# Fitting a nanobody to a pentatricopeptide repeat protein

A leucine juts from a helix in the middle of the binding site, with a tyrosine one turn away on one side and a tryptophan on the other. It belongs to the target, a pentatricopeptide repeat-containing protein from flowering plants (Mesangiospermae), possibly shown here as a single domain. The binder is a 120-residue nanobody.

Target sequence: MKRKGLVTKETFGLIMRRYAQCRKTKEAIETFKKMEKFGMKNELSDYNRLIDTLSKTRHVQEAQQVFDEMKKKKRFMPDVKTYSILLEGWGEERNLEMV

Starting nanobody: QVQLQESGGGLVQPGGSLRLSCAASGSTLTPDAMGWYRQDPGKGRELVALITSDGSTVYAGSVKGRFTISRDNAKNTVYLEMSSLKPEDTAVYYCNALYWSYDYGIRLFWGQGTQVTVSS

Predicted structure:
């Protein structure tokens, strides 16, 4: 059962993005963790979405922590998209700090 | 300490070709990913291409079909073959490498850059 009423993975994605945009990264990560409690099986693409959300809202250190936990727990093997998201996020931070 | 050294930049006419290379030294570990960023004058950086240790690649849409990334894991070296170069490709190209370990997590390194200029 991938859907209960109107709540979907896309619903959680929107909530995570909103929290991250408001600089509430702990709440964004907690929202992600709640997906399994709502019966939604996490896949690599769900981790990539969280990592990308954190990176694009300029929380690259938190994105890195999510990646580290995923890899340490051996939940999923990172793919080229995972690495590109992280490098894009750090590339943006390096550019903004160079004056 | 890991150090990245880029080479192969230069001045080329539109439609020309260049081959960039970047060697990682200071570690015996194979980087989990290596790639290329470019910084356009007056603009931010753009990830141009990335290749993982298993050979999977991703390219920026602006270079797809014109640039090819490859790596030699034995030498910890990444290459970028650039063809059909356009003035828009003018930038400083930075090599990058990503390492991961249980002890330290992610470690990211960038080179000092090599200038590519495409001008008639």
């Amino acid at each position: 059962m991938k859907r209960k009423g109107l709540v979907t993975k896309e619903t959680f994605g929107l909530i995570m993005r909103r929290y991250a945009q408001c600089r509430k990264t702990k709440e964004a990560i907690e929202t992600f963790k709640k997906m399994e409690k709502f019966g939604m099986k996490n896949e690599l693409s769900d981790y990539n979405r969280l990592i990308d959300t954190l990176s694009k809202t300029r929380h690259v250190q938190e994105a890195q922590q999510v990646f580290d936990e995923m890899k340490k727990k051996k939940r999923f093997m990172p793919d080229v998209k995972t690495y590109s998201i992280l490098l894009e996020g750090w590339g943006e931070e390096r550019n903004l700090e160079m004056v | 300490q890991v150090q990245l050294q880029e080479s192969g930049g230069g001045l080329v006419q539109p439609g020309g070709s260049l081959r960039l290379s970047c060697a990682a030294s200071g570690s015996t570990l194979t980087p989990d990913a290596m790639g290329w960023y470019r910084q356009d004058p007056g603009k931010g950086r753009e990830l141009v291409a990335l290749i993982t240790s298993d050979g999977s690649t991703v390219y920026a849409g602006s270079v797809k079909g014109r640039f090819t990334i490859s790596r030699d894991n034995a030498k910890n070296t990444v290459y970028l073959e650039m063809s059909s170069l356009k003035p828009e490709d003018t930038a400083v190209y930075y090599c990058n490498a990503l390492y991961w370990s249980y002890d330290y997590g992610i470690r990211l390194f960038w080179g000092q850059g090599t200038q590519v200029t495409v001008s008639s």

All structures and binding changes are computed predictions, not laboratory measurements. Residues are numbered sequentially along each chain, not by an antibody scheme. Each variant is made from the running best, initially the starting nanobody, and every substitution is in the binder.

## CDR3 and CDR1 beside the target's lysines

Problem: Binder W100, in CDR3, lies against target F67, K71 and K72 and hydrogen-bonds to D68. W100→Y: keep or toss, binding-wise?

Solution: Toss; predicted binding worsens sharply. No reliable pose emerges. Tyrosine is still aromatic, but its smaller ring may not cover the phenylalanine and lysine stems as tryptophan does.

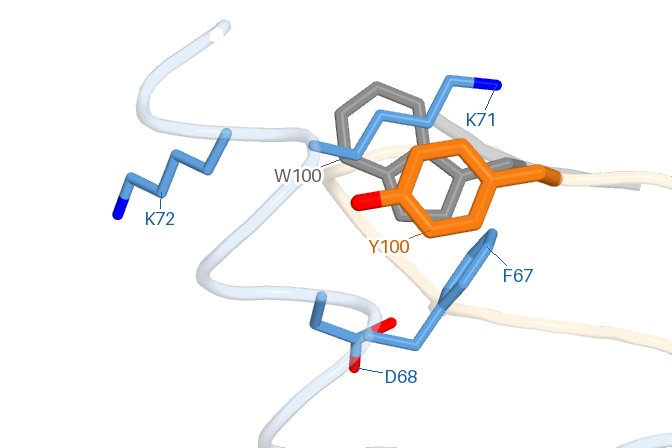
W100→Y, with the old side chain gray, the new one orange, and target F67, D68, K71 and K72 blue. Each close-up shows one of several predicted models, with close polar atoms joined by dashes; the discussion ignores those that don't recur across predictions.

Problem: Near binder W100 and its patch around target F67, binder Y102 rests on target K72. What is your best estimate: does W100→P + Y102→L strengthen, weaken or preserve binding?

Solution: Weakens it greatly, by this estimate. The complex cannot be placed with confidence. Both aromatic rings are gone and proline restricts the backbone, so either substitution could contribute.

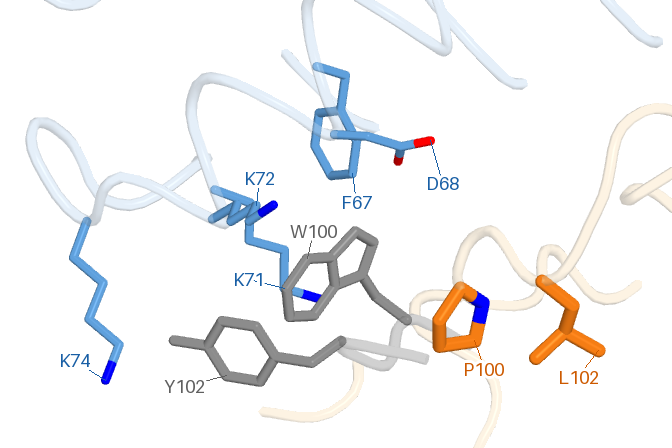
W100→P + Y102→L with target F67, D68, K71, K72 and K74.

Problem: Binder D32, in CDR1, forms a salt bridge with target K71 and touches Y83. Is binding preserved in the D32→Y variant?

Solution: No, it is predicted to be much reduced, and the pose is uncertain. A neutral tyrosine cannot pair with the lysine's charge, and its bulk may also crowd the site.

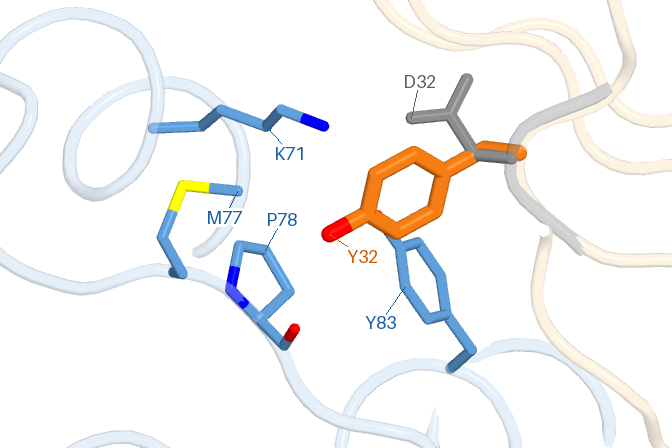
D32→Y laid onto the earlier pose, with target K71, M77, P78 and Y83.

## The rim of the site

Problem: Binder S56, in CDR2, sits against target V80. Where does the S56→D variant land relative to the running best?

Solution: Far below it in predicted binding, with no dependable arrangement of the two chains. A carboxylate is costly to strip of water and probably makes a poor neighbour for a nonpolar valine.

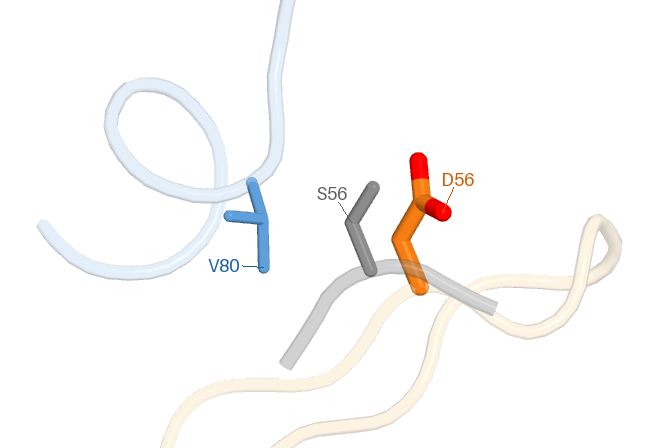
S56→D beside target V80.

Problem: Binder L108, in CDR3, contacts target L87 and W90, while binder D32 pairs with target K71. Would D32→Y + L108→V leave the nanobody binding any differently from the running best?

Solution: Yes, far more weakly, the prediction says, and the pose is unresolved. D32→Y alone already causes a large drop, so the effect of shortening L108 remains unknown.

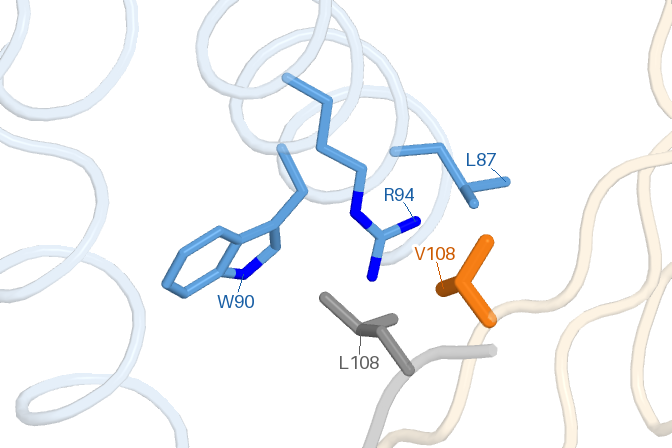
L108→V with target L87, W90 and R94.

Problem: Binder Y102 leans on target K72. For binding, is Y102→W one to keep or toss?

Solution: Toss; modelled binding worsens. The pose shifts, and W102 meets target K71, K74 and M77. Binder W100 gains target P78 but loses its hydrogen bond to D68, and binder I106 gains target Y83. Binder D32 loses both its salt bridge and its contact with target Y83. The larger ring seems to buy new packing at the expense of polar pairing.

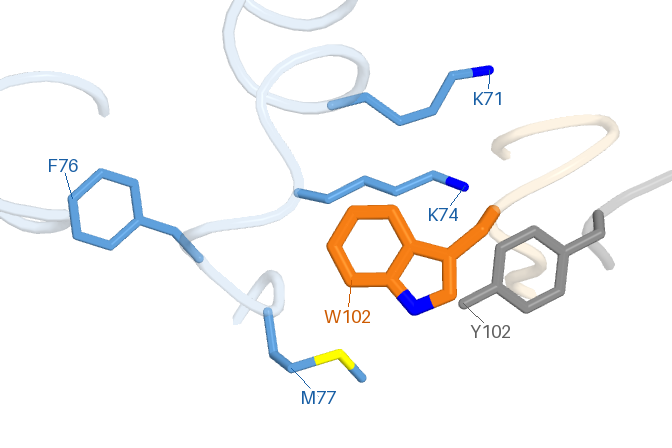
Y102→W, with the old binder laid onto the new pose, beside target K71, K74, F76 and M77.

## Around target L87 and V80

Problem: Binder N96, at the base of CDR3, presses on target L87. Would you estimate that N96→G strengthens, weakens or preserves binding?

Solution: Strengthens, by this estimate, and N96→G is carried forward. Glycine only grazes target L87, while binder framework residue L47 now reaches it. Removing a polar amide may let nonpolar neighbours settle around that leucine.

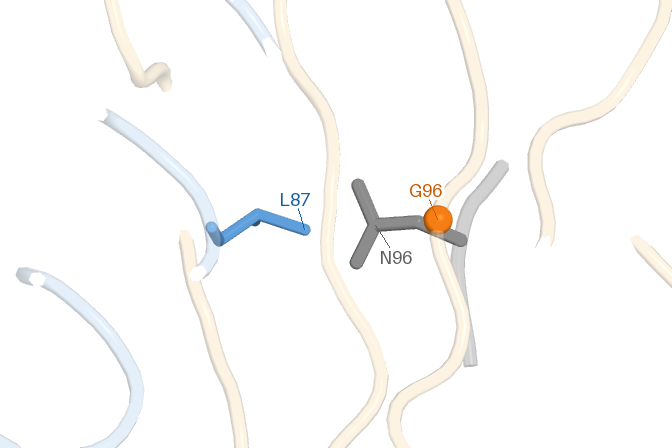
N96→G beside target L87.

Problem: Binder S56 still touches target V80. Does the S56→E variant preserve binding?

Solution: No, computed binding falls steeply, and no trustworthy pose is found. Since aspartate fares similarly, charge is a likelier cause than length, perhaps through repulsion from target D79, next to the valine.

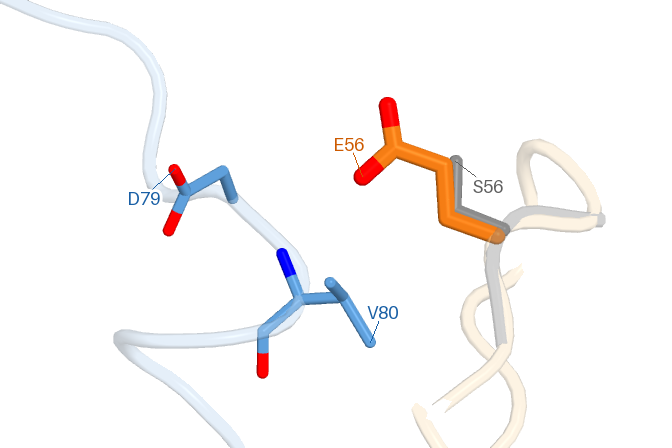
S56→E laid onto the earlier pose, with target D79 and V80.

Problem: Binder L50, in CDR2, nestles among target V80, Y83, S84 and L87. Relative to the running best, where does L50→W land?

Solution: Far below it, as predicted, with no clear docking position. Tryptophan is hydrophobic too, but its rigid double ring is probably too large for the space leucine fills.

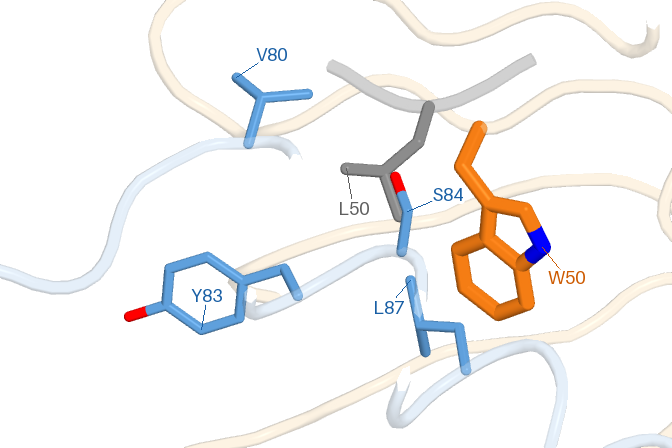
L50→W among target V80, Y83, S84 and L87.

Problem: Binder L50 faces a largely nonpolar patch running from target V80 to L87. Would L50→K make the nanobody bind any differently?

Solution: Yes, it is expected to bind much more weakly. The nanobody adopts a different pose, where K50 hydrogen-bonds to the backbone of target G5 and touches L6. The move suggests that the original patch cannot accommodate a buried charge.

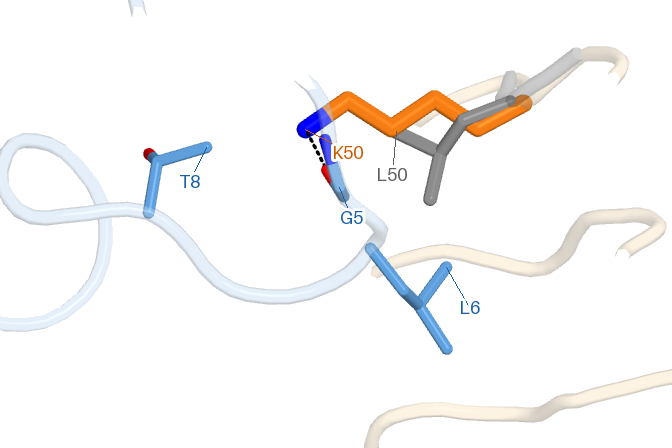
L50→K, with the old binder laid onto the new pose, near target G5, L6 and T8.

## CDR3 and CDR2 across the helical face

Problem: In CDR3, binder L98 contacts target Y83, L87 and W90. Binder I106 touches target Q64, F67, L86 and W90, and its backbone hydrogen-bonds to Q64 and D68. L98→F + I106→L: keep or toss?

Solution: Keep; predicted binding improves, and both substitutions join N96→G in the running best. F98 lies against target Y83, L86 and L87. L106 retains the backbone hydrogen bonds and the contacts with target Q64 and F67. Neither new side chain rests on target W90, and binder Y37 gains a hydrogen bond to the backbone of target E92. The phenyl ring may fill this nonpolar surface better, but neither substitution is tested alone, so the credit belongs to the pair.

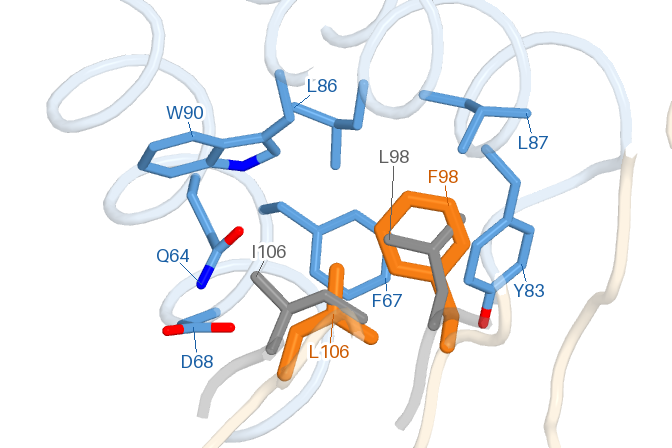
L98→F + I106→L with target Q64, F67, D68, Y83, L86, L87 and W90.

Problem: Binder S56 and V58 both touch target V80. By your best estimate, does S56→A + V58→F strengthen, weaken or preserve binding?

Solution: Preserves it, by this estimate, and the running best stays as it is. A56 still meets target V80, F58 lies on target S84 instead, and binder T52 loses target Y83. This edge appears able to absorb some uncharged substitutions, though opposing effects could be cancelling.

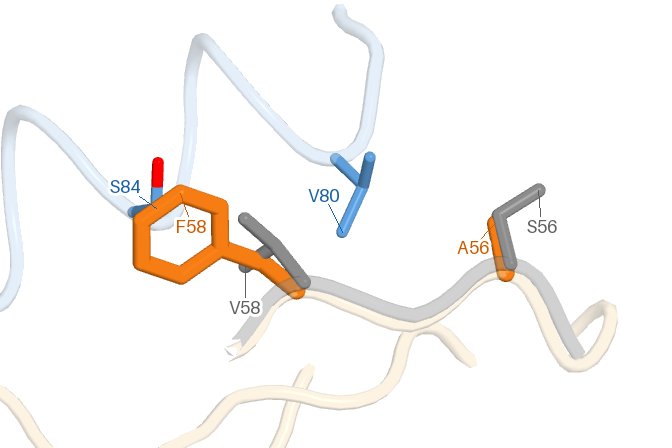
S56→A + V58→F with target V80 and S84.

Problem: Binder T52 contacts target V80 and Y83, and binder S56 shares that valine. Is binding preserved in the T52→S + S56→G variant?

Solution: Yes, essentially preserved in the prediction, and the pair is not carried forward. S52 keeps only target V80, which G56 scarcely reaches. Binder L50 and V58 pick up target S84, while L50 lets go of target L87. Repacking may make up for the smaller side chains.

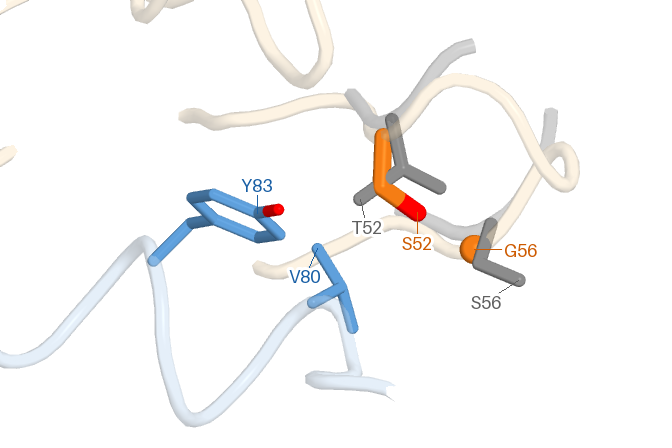
T52→S + S56→G with target V80 and Y83.

Problem: Binder G96 makes only glancing contact with target L87. Where does G96→D fall against the running best?

Solution: Far below it in computed binding. D96 presses on target L87, as does binder Y37, and binder R45 touches target G91 and hydrogen-bonds to its backbone. Binder D32, however, loses its salt bridge to target K71 and its hydrogen bond and packing with Y83. A charge beside the leucine probably unsettles the interface, consistent with glycine also outperforming polar asparagine here.

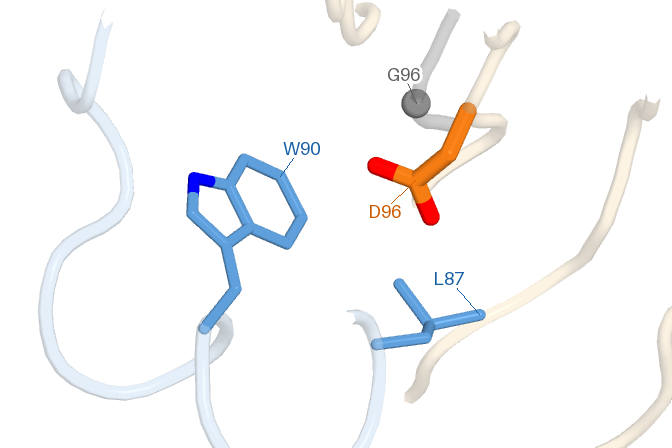
G96→D with target L87 and W90.

Problem: Binder L50 rests on target V80, Y83 and L87, while binder T57 just brushes V80. Would L50→Y + T57→A change how the nanobody binds?

Solution: Yes, predicted binding is far weaker, and no convincing pose forms. Crowding by tyrosine would fit the L50→W result, although a contribution from T57→A cannot be excluded.

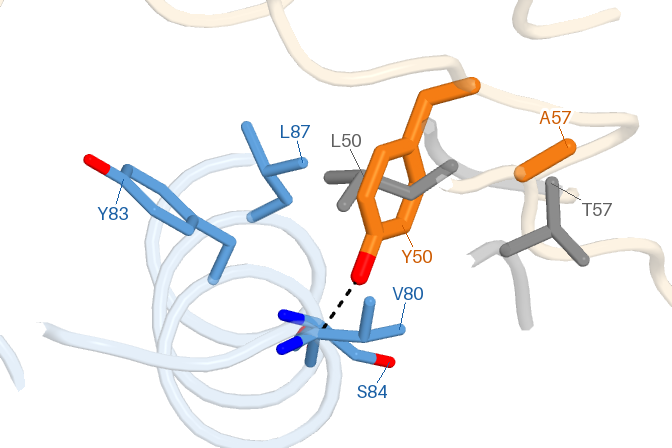
L50→Y + T57→A with target V80, Y83, S84 and L87.

Problem: Binder F98 covers target Y83, L86 and L87, and binder Y102 lies along target K72. F98→A + Y102→S: keep or toss, for binding?

Solution: Toss; modelled binding worsens greatly. A98 retains only target Y83, and S102 hardly reaches target K72. Binder L106 gains target Y83 and L86, and binder L50 gains target S84, but binder Y37 loses its contact with target G91 and its hydrogen bonds to E92. Removing both rings likely leaves gaps that neighbours cannot fill, though each substitution's share is unknown.

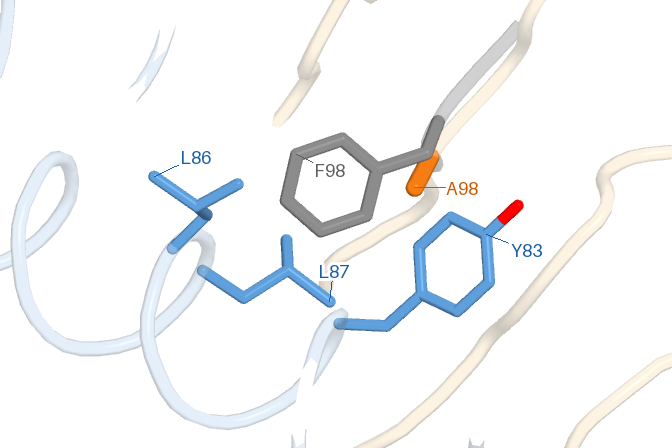
F98→A with target Y83, L86 and L87.

## The whole interface

The overall best design carries N96→G + L98→F + I106→L. Its predicted binding is far better than that of the starting nanobody, and its interface is modelled with confidence.

Final sequence: QVQLQESGGGLVQPGGSLRLSCAASGSTLTPDAMGWYRQDPGKGRELVALITSDGSTVYAGSVKGRFTISRDNAKNTVYLEMSSLKPEDTAVYYCGAFYWSYDYGLRLFWGQGTQVTVSS

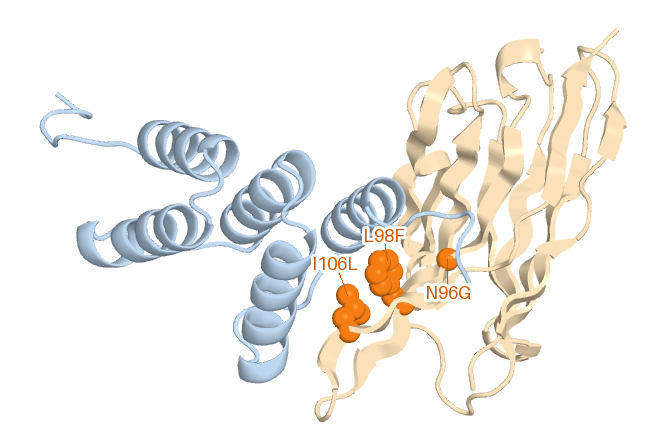
The final complex, with the target pale blue, the binder pale orange and the side chains that differ from the start as orange spheres.

The predictions favor a closely fitted, nonpolar cover over target Y83, L86, L87 and W90. Binder L50, F98 and L108 supply it, along with framework L47 and W110, while binder Y37 hydrogen-bonds to target E92. Leucine is the best of the residues tried at binder position 50, and glycine the best at 96. Phenylalanine at 98 and leucine at 106 are favored as a pair.

On the neighbouring target helix, the predictions favor binder W100 against target F67 and the lysine stems, an acidic binder D32 opposite target K71, and tyrosine over tryptophan at binder position 102. The backbone of binder L106 adds hydrogen bonds to target Q64 and D68. Binder positions 52, 56 and 58 appear more forgiving, at least of the uncharged pairs tried.

The predictions argue against acidic residues at binder positions 56 and 96, lysine or a bulky ring at 50, a smaller residue at 100, and stripping the rings from 98 and 102 together. They also disfavor variants that give up the salt bridge to target K71, even when new contacts form elsewhere.